Designing a minibinder against UPF0234 protein N008_10655

How can a small helical protein grip a surface where charged side chains lie among nonpolar patches and exposed backbone? Covering nonpolar surface is generally favorable, but a polar group that loses its water needs a new partner. This is the problem posed by our site on UPF0234 protein N008_10655, from Cytophagales.

Target sequence: MASFDIVSKVDPQTLENAVNTAQKELQTRYDLRDTKGGIELNKKENTILLSSENSMRVKALEDILLGRVVKQGIDGTALDFSAEEQASGQLIKKTIKVRAGLDKEVGRKISKAIKDAKLKVDVQMQDDQMRVTAKKIDELQGVIALLRQRSADIGQPLQFVNMKS

Starting minibinder, 75 residues: QRFSEEMREIINELLRKGAYGFRKELERRLRRMIRRERDPERRRALRRLYRLARRWKAGEISYSEFVREVRRLLQ

Here is the predicted structure of the unmutated complex.
Amino acid sequence: MASFDIVSKVDPQTLENAVNTAQKELQTRYDLRDTKGGIELNKKENTILLSSENSMRVKALEDILLGRVVKQGIDGTALDFSAEEQASGQLIKKTIKVRAGLDKEVGRKISKAIKDAKLKVDVQMQDDQMRVTAKKIDELQGVIALLRQRSADIGQPLQFVNMKS
Amino acid sequence: QRFSEEMREIINELLRKGAYGFRKELERRLRRMIRRERDPERRRALRRLYRLARRWKAGEISYSEFVREVRRLLQ
Repeated sequence: MASFDIVSKVDPQTLENAVNTAQKELQTRYDLRDTKGGIELNKKENTILLSSENSMRVKALEDILLGRVVKQGIDGTALDFSAEEQASGQLIKKTIKVRAGLDKEVGRKISKAIKDAKLKVDVQMQDDQMRVTAKKIDELQGVIALLRQRSADIGQPLQFVNMKS
Repeated sequence: QRFSEEMREIINELLRKGAYGFRKELERRLRRMIRRERDPERRRALRRLYRLARRWKAGEISYSEFVREVRRLLQ
């Protein structure tokens, strides 16, 4: 039996460096430095809080954050921008979740994609990652190719590790 | 069959790299794909993707709005 693991990891130091450079851009650009804009990493919750005077400026912060994250080598799909903006006092705030590890919903998307492709593999959720097993390594390589092709549907970066034949 | 392998490559690049992914070469490639595509459904999908990417690069929609619309196209 052959196997590998599907994981989704974001290096915490690289993420912190990206947020720091995003904060520096916010503090130094002449068009932004006099705004009430903020970009704050919460390491405990693995989230990034964007805040500014209005929705237009928060959307500009999204683009700054994404650009700096990508420049540091982090896959942009690791950031979840889907949350709604919230009014808080005189500010608009938006919490960006960092996608690390696989939750049950993402695991079900992966399982469904594999099942729909009729690949002869067994898939098991293991905490925040998945184990894929098969009789033939060609089946495992088929899963990897499928998930890379469907990466936009899966919606977060995946890494394929611990290949055992 | 709305999406070719090449169109999926472009979508993946745009989602992974954001603004760095929509460079002049990728824009030119996408325009070329639209010109060459014979299937009306796929050509319409390519044009929608092109317009979304242009609006996002122009600042008319945010990255989160762009991602949402692209994922709707994939449905």

Every structure and every verdict on binding here comes from calculation, not from experiment. Each round makes replacements in the template, meaning the best design so far. Residues belong to the binder unless marked as the target's.

1. What does G18E/S62T do in the binder's loops? Result: Predicted affinity is much lower, and the template stays. Gly18 grazes target Leu66 and Ser62 rests against target Lys59, but the variant cannot be placed reliably. Both replacements add bulk, so crowding is plausible at either position.

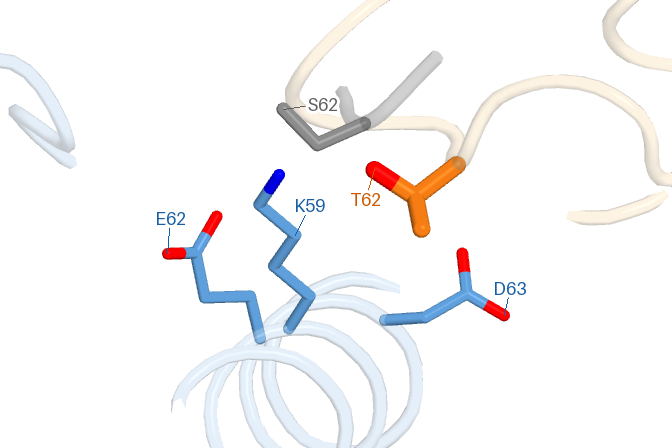
S62T beside target Lys59, Glu62 and Asp63, with the old side chain gray, the new one orange and target residues blue. Dashes in these pictures mark polar contacts in a single prediction; a bond that most other predictions lack is treated as absent in the text.

2. How does N12R/R71M, in helices 1 and 4, fare? Result: It ranks lower and is dropped. In the template, Asn12 hydrogen-bonds to the backbone of target Ala152, and Arg71 lies near another positive charge, target Arg99. Methionine should remove that repulsion, yet the variant has no dependable pose. Any relief may be outweighed by a long arginine at position 12.

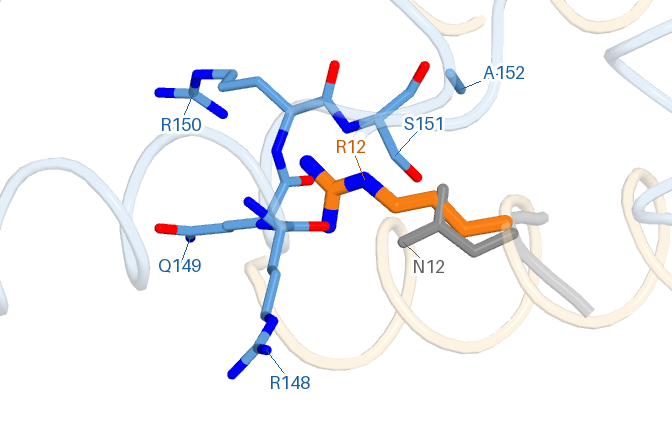
N12R, overlaid on the earlier pose, near target Gln149, Ser151 and Ala152.

3. What if Y20T/S62W takes an aromatic ring from one loop and adds one to another? Result: The variant is a far poorer predicted binder and is set aside. Tyr20 normally covers target Gly67 and Val70, while Ser62 meets target Lys59. With the new pose uncertain, we can only infer that threonine covers too little or tryptophan needs too much room.

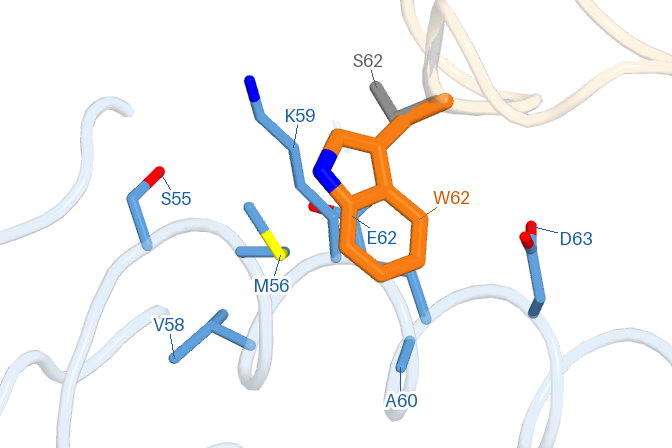
S62W, overlaid on the earlier pose, near target Lys59, Glu62 and Asp63.

4. What follows from E5P/N12A in helix 1? Result: Predicted affinity is higher, and this becomes the template. Glu5 gives up its hydrogen bond to target Gln149, which Pro5 only brushes. Ala12 loses the asparagine's hydrogen bond and lightly touches target Ser151 and Ala152, while Ser64 leaves target Phe81. These losses do not explain the gain. Perhaps alanine, a good helix former, steadies helix 1.

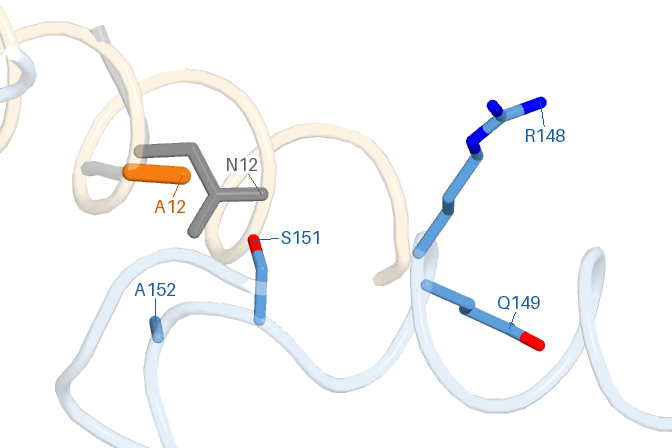
N12A beside target Gln149, Ser151 and Ala152.

5. How does the region at the start of helix 4 respond to S62M/S64R? Result: The design ranks far lower, so both serines stay. Ser62 lies against target Lys59, and Ser64 hydrogen-bonds to target Glu62. Arginine could in principle pair with that glutamate, but no reliable pose emerges. The longer side chains may simply not fit.

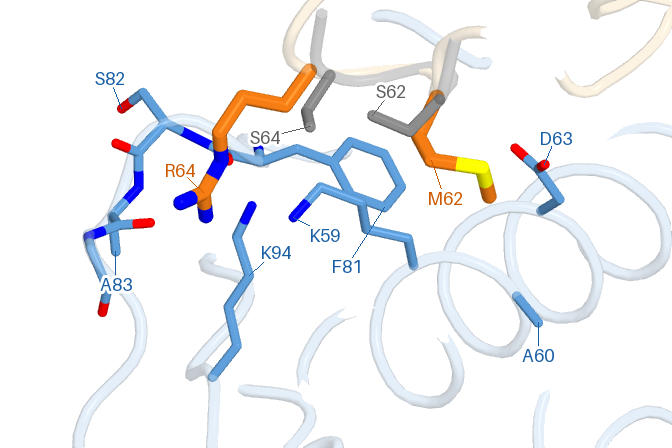
S62M/S64R, overlaid on the earlier pose, near target Lys59, Asp63, Phe81 and Lys94.

6. What happens when P5K/L15R adds positive charge to helix 1? Result: We expect a much weaker binder and keep the template. There, Pro5 skims target Gln149, and Leu15 skims target Gly76 and Thr77. The variant's placement is unresolved. One possibility is that position 15 is too sheltered from water to accept a charge.

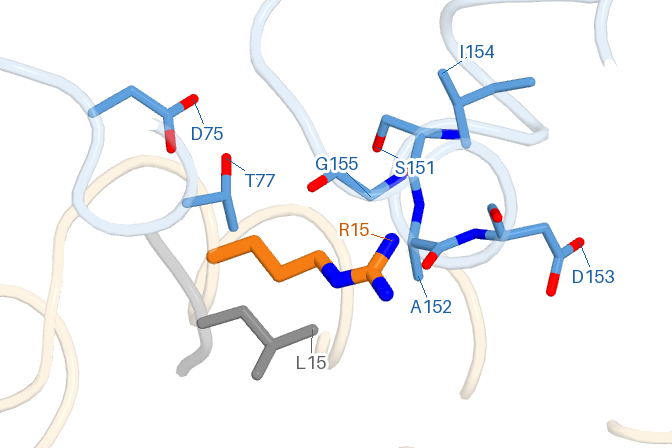
L15R, overlaid on the earlier pose, near target Asp75, Thr77 and Ala152.

7. Where does R16P/L74M, in helices 1 and 4, rank? Result: It ranks lower and is not kept. Like Arg16, Pro16 leans on target Asp75 and forms a backbone hydrogen bond with target Gly76. Met74 keeps the leucine's contact with target Ala152 and also reaches target Asp153, while Ser64 regains target Phe81. The contacts leave the decline unexplained, although proline may strain the helix.

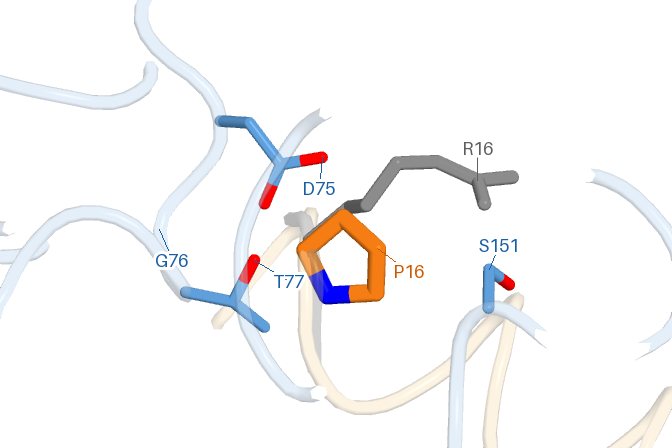
R16P beside target Asp75, Gly76 and Thr77.

8. What comes of K57R/S62T, a chemically conservative pair? Result: Predicted affinity is far lower, and the template stands. Lys57, in helix 3, has no lasting target contact, whereas Ser62 meets target Lys59. As in round 1, a design carrying Thr62 cannot be positioned with confidence. Suspicion falls on threonine's branched side chain, though neither round tests it alone.

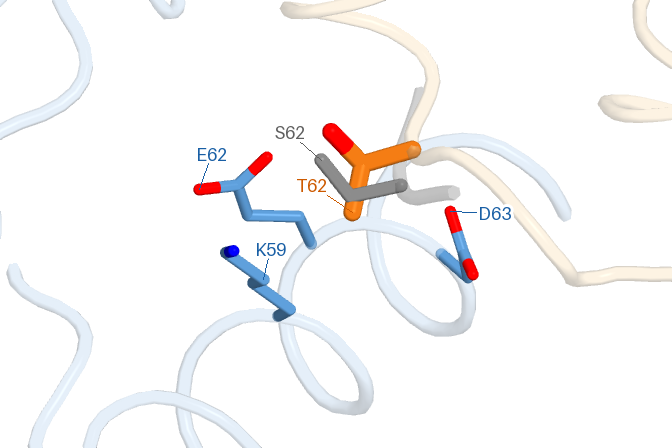
S62T beside target Lys59, Glu62 and Asp63.

9. What if R16V/R71D replaces arginines in helices 1 and 4? Result: This is a much poorer predicted binder, so both arginines remain. Arg16 engages target Asp75 and Gly76, and Arg71 sits near target Arg99. Aspartate might seem a natural partner for that target arginine, but the variant yields no trustworthy pose. Valine and aspartate are both weaker helix formers than arginine, which may contribute.

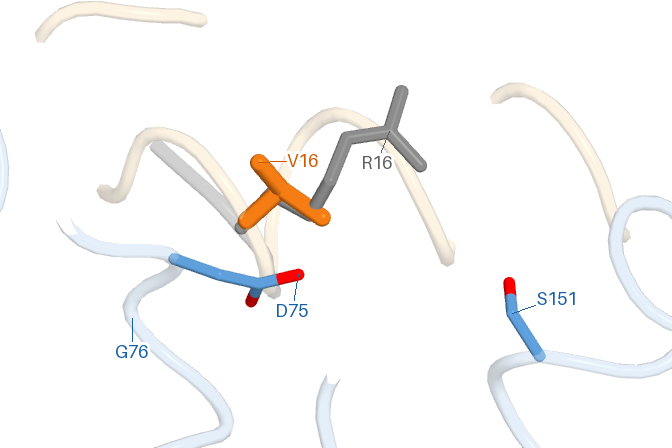
R16V beside target Asp75, Gly76 and Ser151.

10. How does A19K/W56L, in a loop and helix 3, compare? Result: Predicted affinity is much higher, giving a new template. Where Ala19 has no regular partner, Lys19 forms a salt bridge with target Asp63. Leu56 gives up the tryptophan's glancing contact with target Asp63 and Leu66. Elsewhere, Leu15 settles on target Ala152 and Lys17 on target Val70, while the Tyr63 backbone loses a hydrogen bond to target Asp63. The salt bridge is an attractive explanation, but removing tryptophan's bulk may also help.

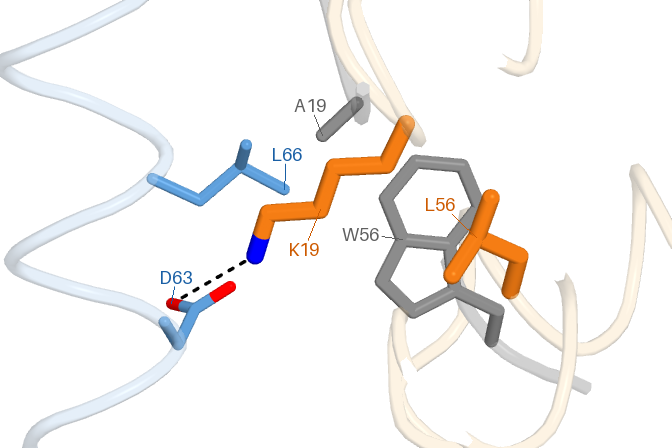
A19K/W56L beside target Asp63 and Leu66.

11. What is the effect of R8H/S62A, in helix 1 and a loop? Result: The ranking is about the same, and the template is retained. Arg8 forms a salt bridge with target Asp153 but also lies near positive target Arg150, whereas His8 only grazes target Gln149, Ala152 and Asp153. Ser62 by now just brushes target Glu62, and Ala62 rests on target Lys59. Attraction and repulsion may be lost together at position 8, while position 62 seems to accept another small residue.

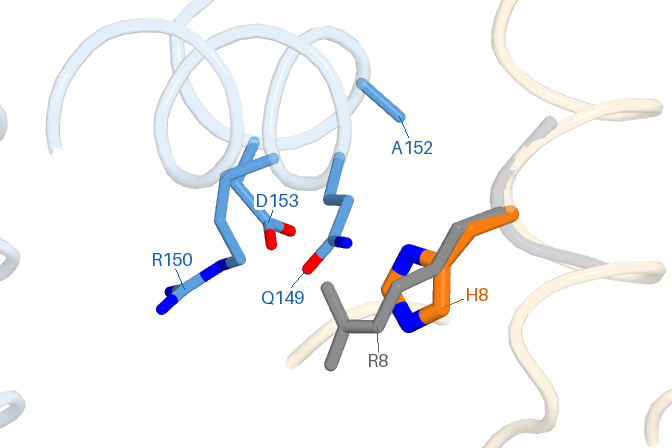
R8H beside target Gln149, Arg150, Ala152 and Asp153.

12. What does shortening nonpolar side chains in helices 1 and 3 with M7V/L46A do? Result: The variant is expected to be a stronger binder and becomes the template. Neither position has a persistent target contact, before or after. Arg8, however, no longer sits close to target Arg150. A shift in the binder's own packing could be responsible, but direct contacts offer no explanation.

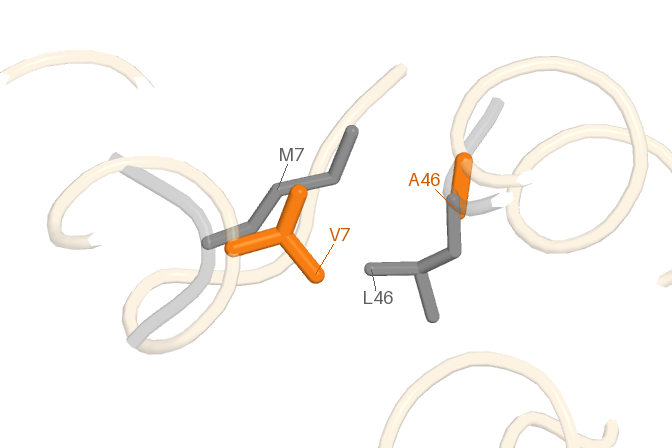
M7V/L46A, with no target residue close enough to be drawn.

13. And I11V/R48E, in the same helices? Result: Predicted affinity is essentially unchanged, so neither replacement is adopted. Val11 sits against target Ala152 just as Ile11 does, and position 48 stays out of steady contact with either charge. A slightly smaller nonpolar side chain appears sufficient at position 11.

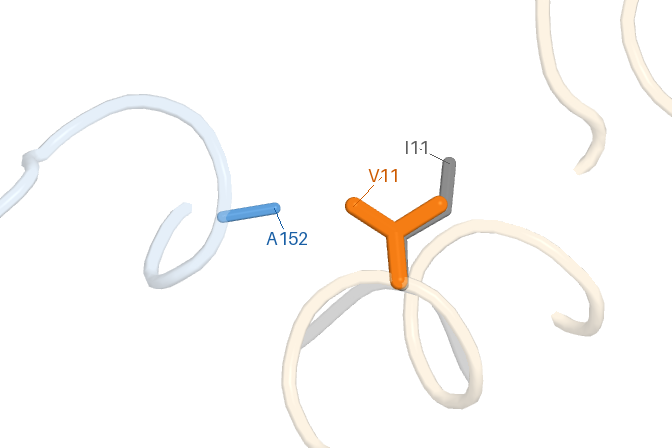
I11V beside target Ala152.

14. How do helices 1 and 4 respond to L15K/R71P? Result: The design ranks far lower and is discarded. Lys15 trades leucine's packing against target Ala152 for a hydrogen bond to that residue's backbone. Arg71, though near target Arg99, hydrogen-bonds to the backbone of target Gly155 in this template, while Pro71 finds no partner. Ile11 also leaves target Ala152, and Lys19 and Tyr20 lose polar bonds to target Asp63. Such scattered losses suggest a shifted binder, perhaps through a buried charge or a bent helix.

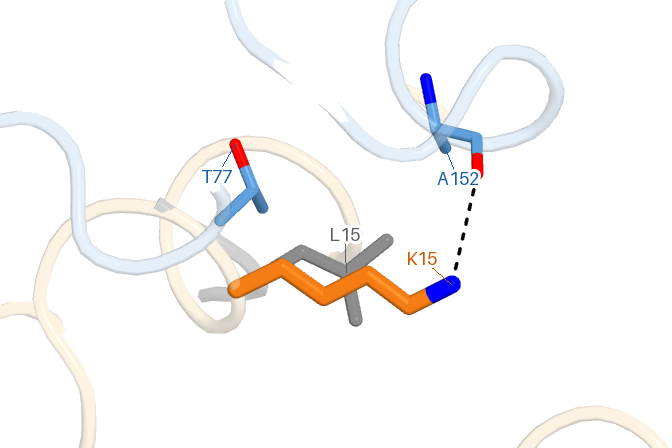
L15K beside target Thr77 and Ala152.

15. What about R16K/K19N, in helix 1 and the following loop? Result: Predicted affinity is lower, and the template holds. Lys16 preserves the arginine's contacts with target Asp75 and Gly76. The shorter, neutral Asn19 loses the salt bridge to target Asp63, and Tyr20 loses its hydrogen bond to the same side chain. Position 19 is therefore the likelier cause, in keeping with round 10.

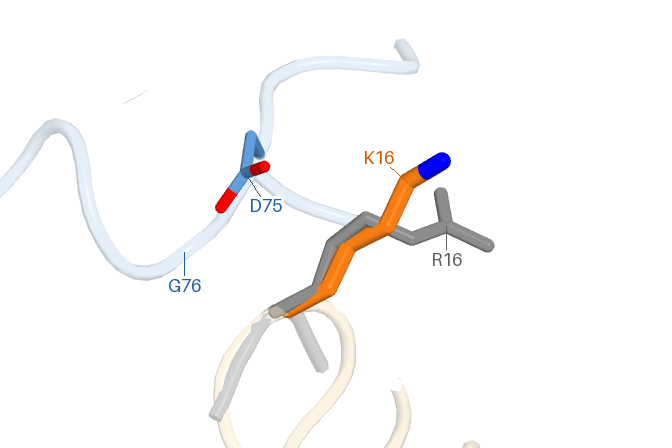
R16K beside target Asp75 and Gly76.

16. What happens when A12G/K17G puts glycines into helix 1? Result: It is a poorer predicted binder and goes no further. Ala12 fits against target Ala152 and Lys17 against target Val70, but the glycines hardly reach them. Arg16 does gain a hydrogen bond to target Ser151. Lost nonpolar contact and a more flexible helix probably outweigh it.

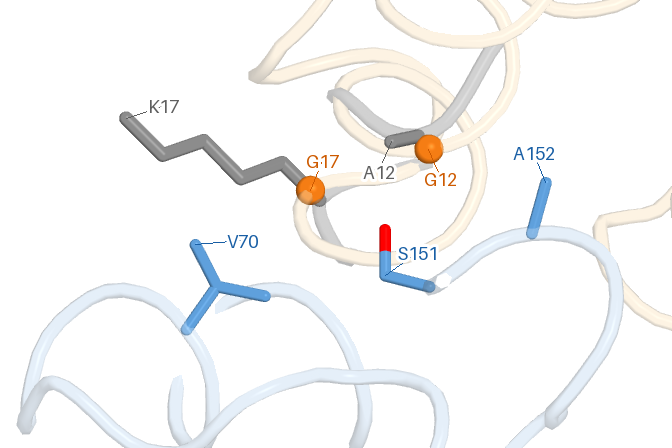
A12G/K17G beside target Val70, Ser151 and Ala152.

17. Where does L15K/Y20I, in helix 1 and its adjoining loop, leave us? Result: A much weaker binder is expected, and the template is kept. Leucine's snug contact with target Ala152 becomes a faint one for Lys15. Ile20 still covers target Gly67 but cannot reproduce tyrosine's hydrogen bonds to the side chain and backbone of target Asp63. The Lys19 salt bridge disappears too, as does Arg71's proximity to target Arg99. Either replacement could account for the decline.

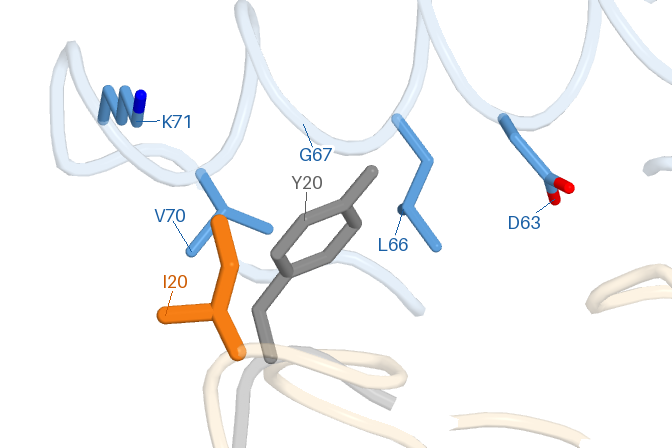
Y20I beside target Asp63, Leu66, Gly67 and Val70.

18. What does Q1S/E25P do at the amino terminus and in helix 2? Result: The variant ranks about level with the template, which stays. Neither the old nor the new residues engage the target consistently, which probably explains why even a proline is tolerated.

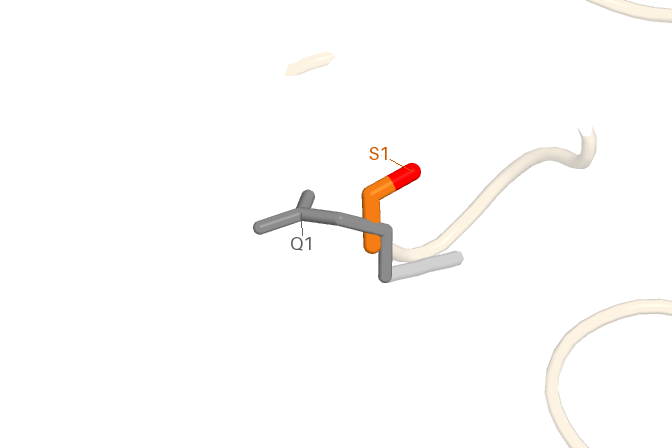
Q1S, with no target residue near enough to be drawn.

The best design is the template from round 12, carrying E5P/M7V/N12A/A19K/L46A/W56L. Its predicted affinity is much higher than that of the starting design, and its interface is modelled with confidence.

Final sequence: QRFSPEVREIIAELLRKGKYGFRKELERRLRRMIRRERDPERRRAARRLYRLARRLKAGEISYSEFVREVRRLLQ

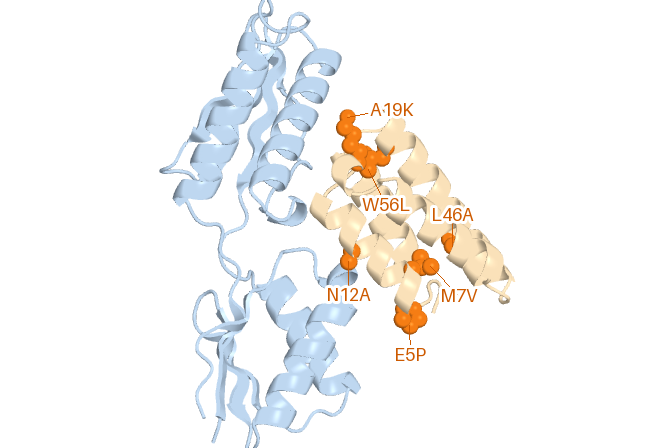
The whole final complex, with the target pale blue, the binder pale orange and side chains that differ from the start as orange spheres.

So what does this target want from a binder? Because the replacements come in pairs, individual preferences remain inferences. Around target Asp63, the predictions favor a long, positive side chain at position 19 and an aromatic hydrogen-bond donor at position 20, as Lys19 and Tyr20 provide. Around target Ala152, they favor nonpolar residues: isoleucine or valine at 11, alanine at 12 and leucine at 15.

The rest of the predicted interface mixes packing with polar bonds. Lys17 lies on target Val70, the Tyr63 ring covers target Leu66 and Phe81, and the small Ser64 also meets target Phe81. Arg16 holds against target Asp75 and Gly76, and Arg71 reaches the backbone of target Gly155. Arg8 pairs with target Asp153, although that bridge appears dispensable.

The predictions favor keeping position 62 as small as serine or alanine. They disfavor designs with a positive charge at 15, glycines at 12 and 17, or proline at 16 or 71. They also caution against removing a like charge on sight, since every tested design that replaces Arg71 ranks lower than its template.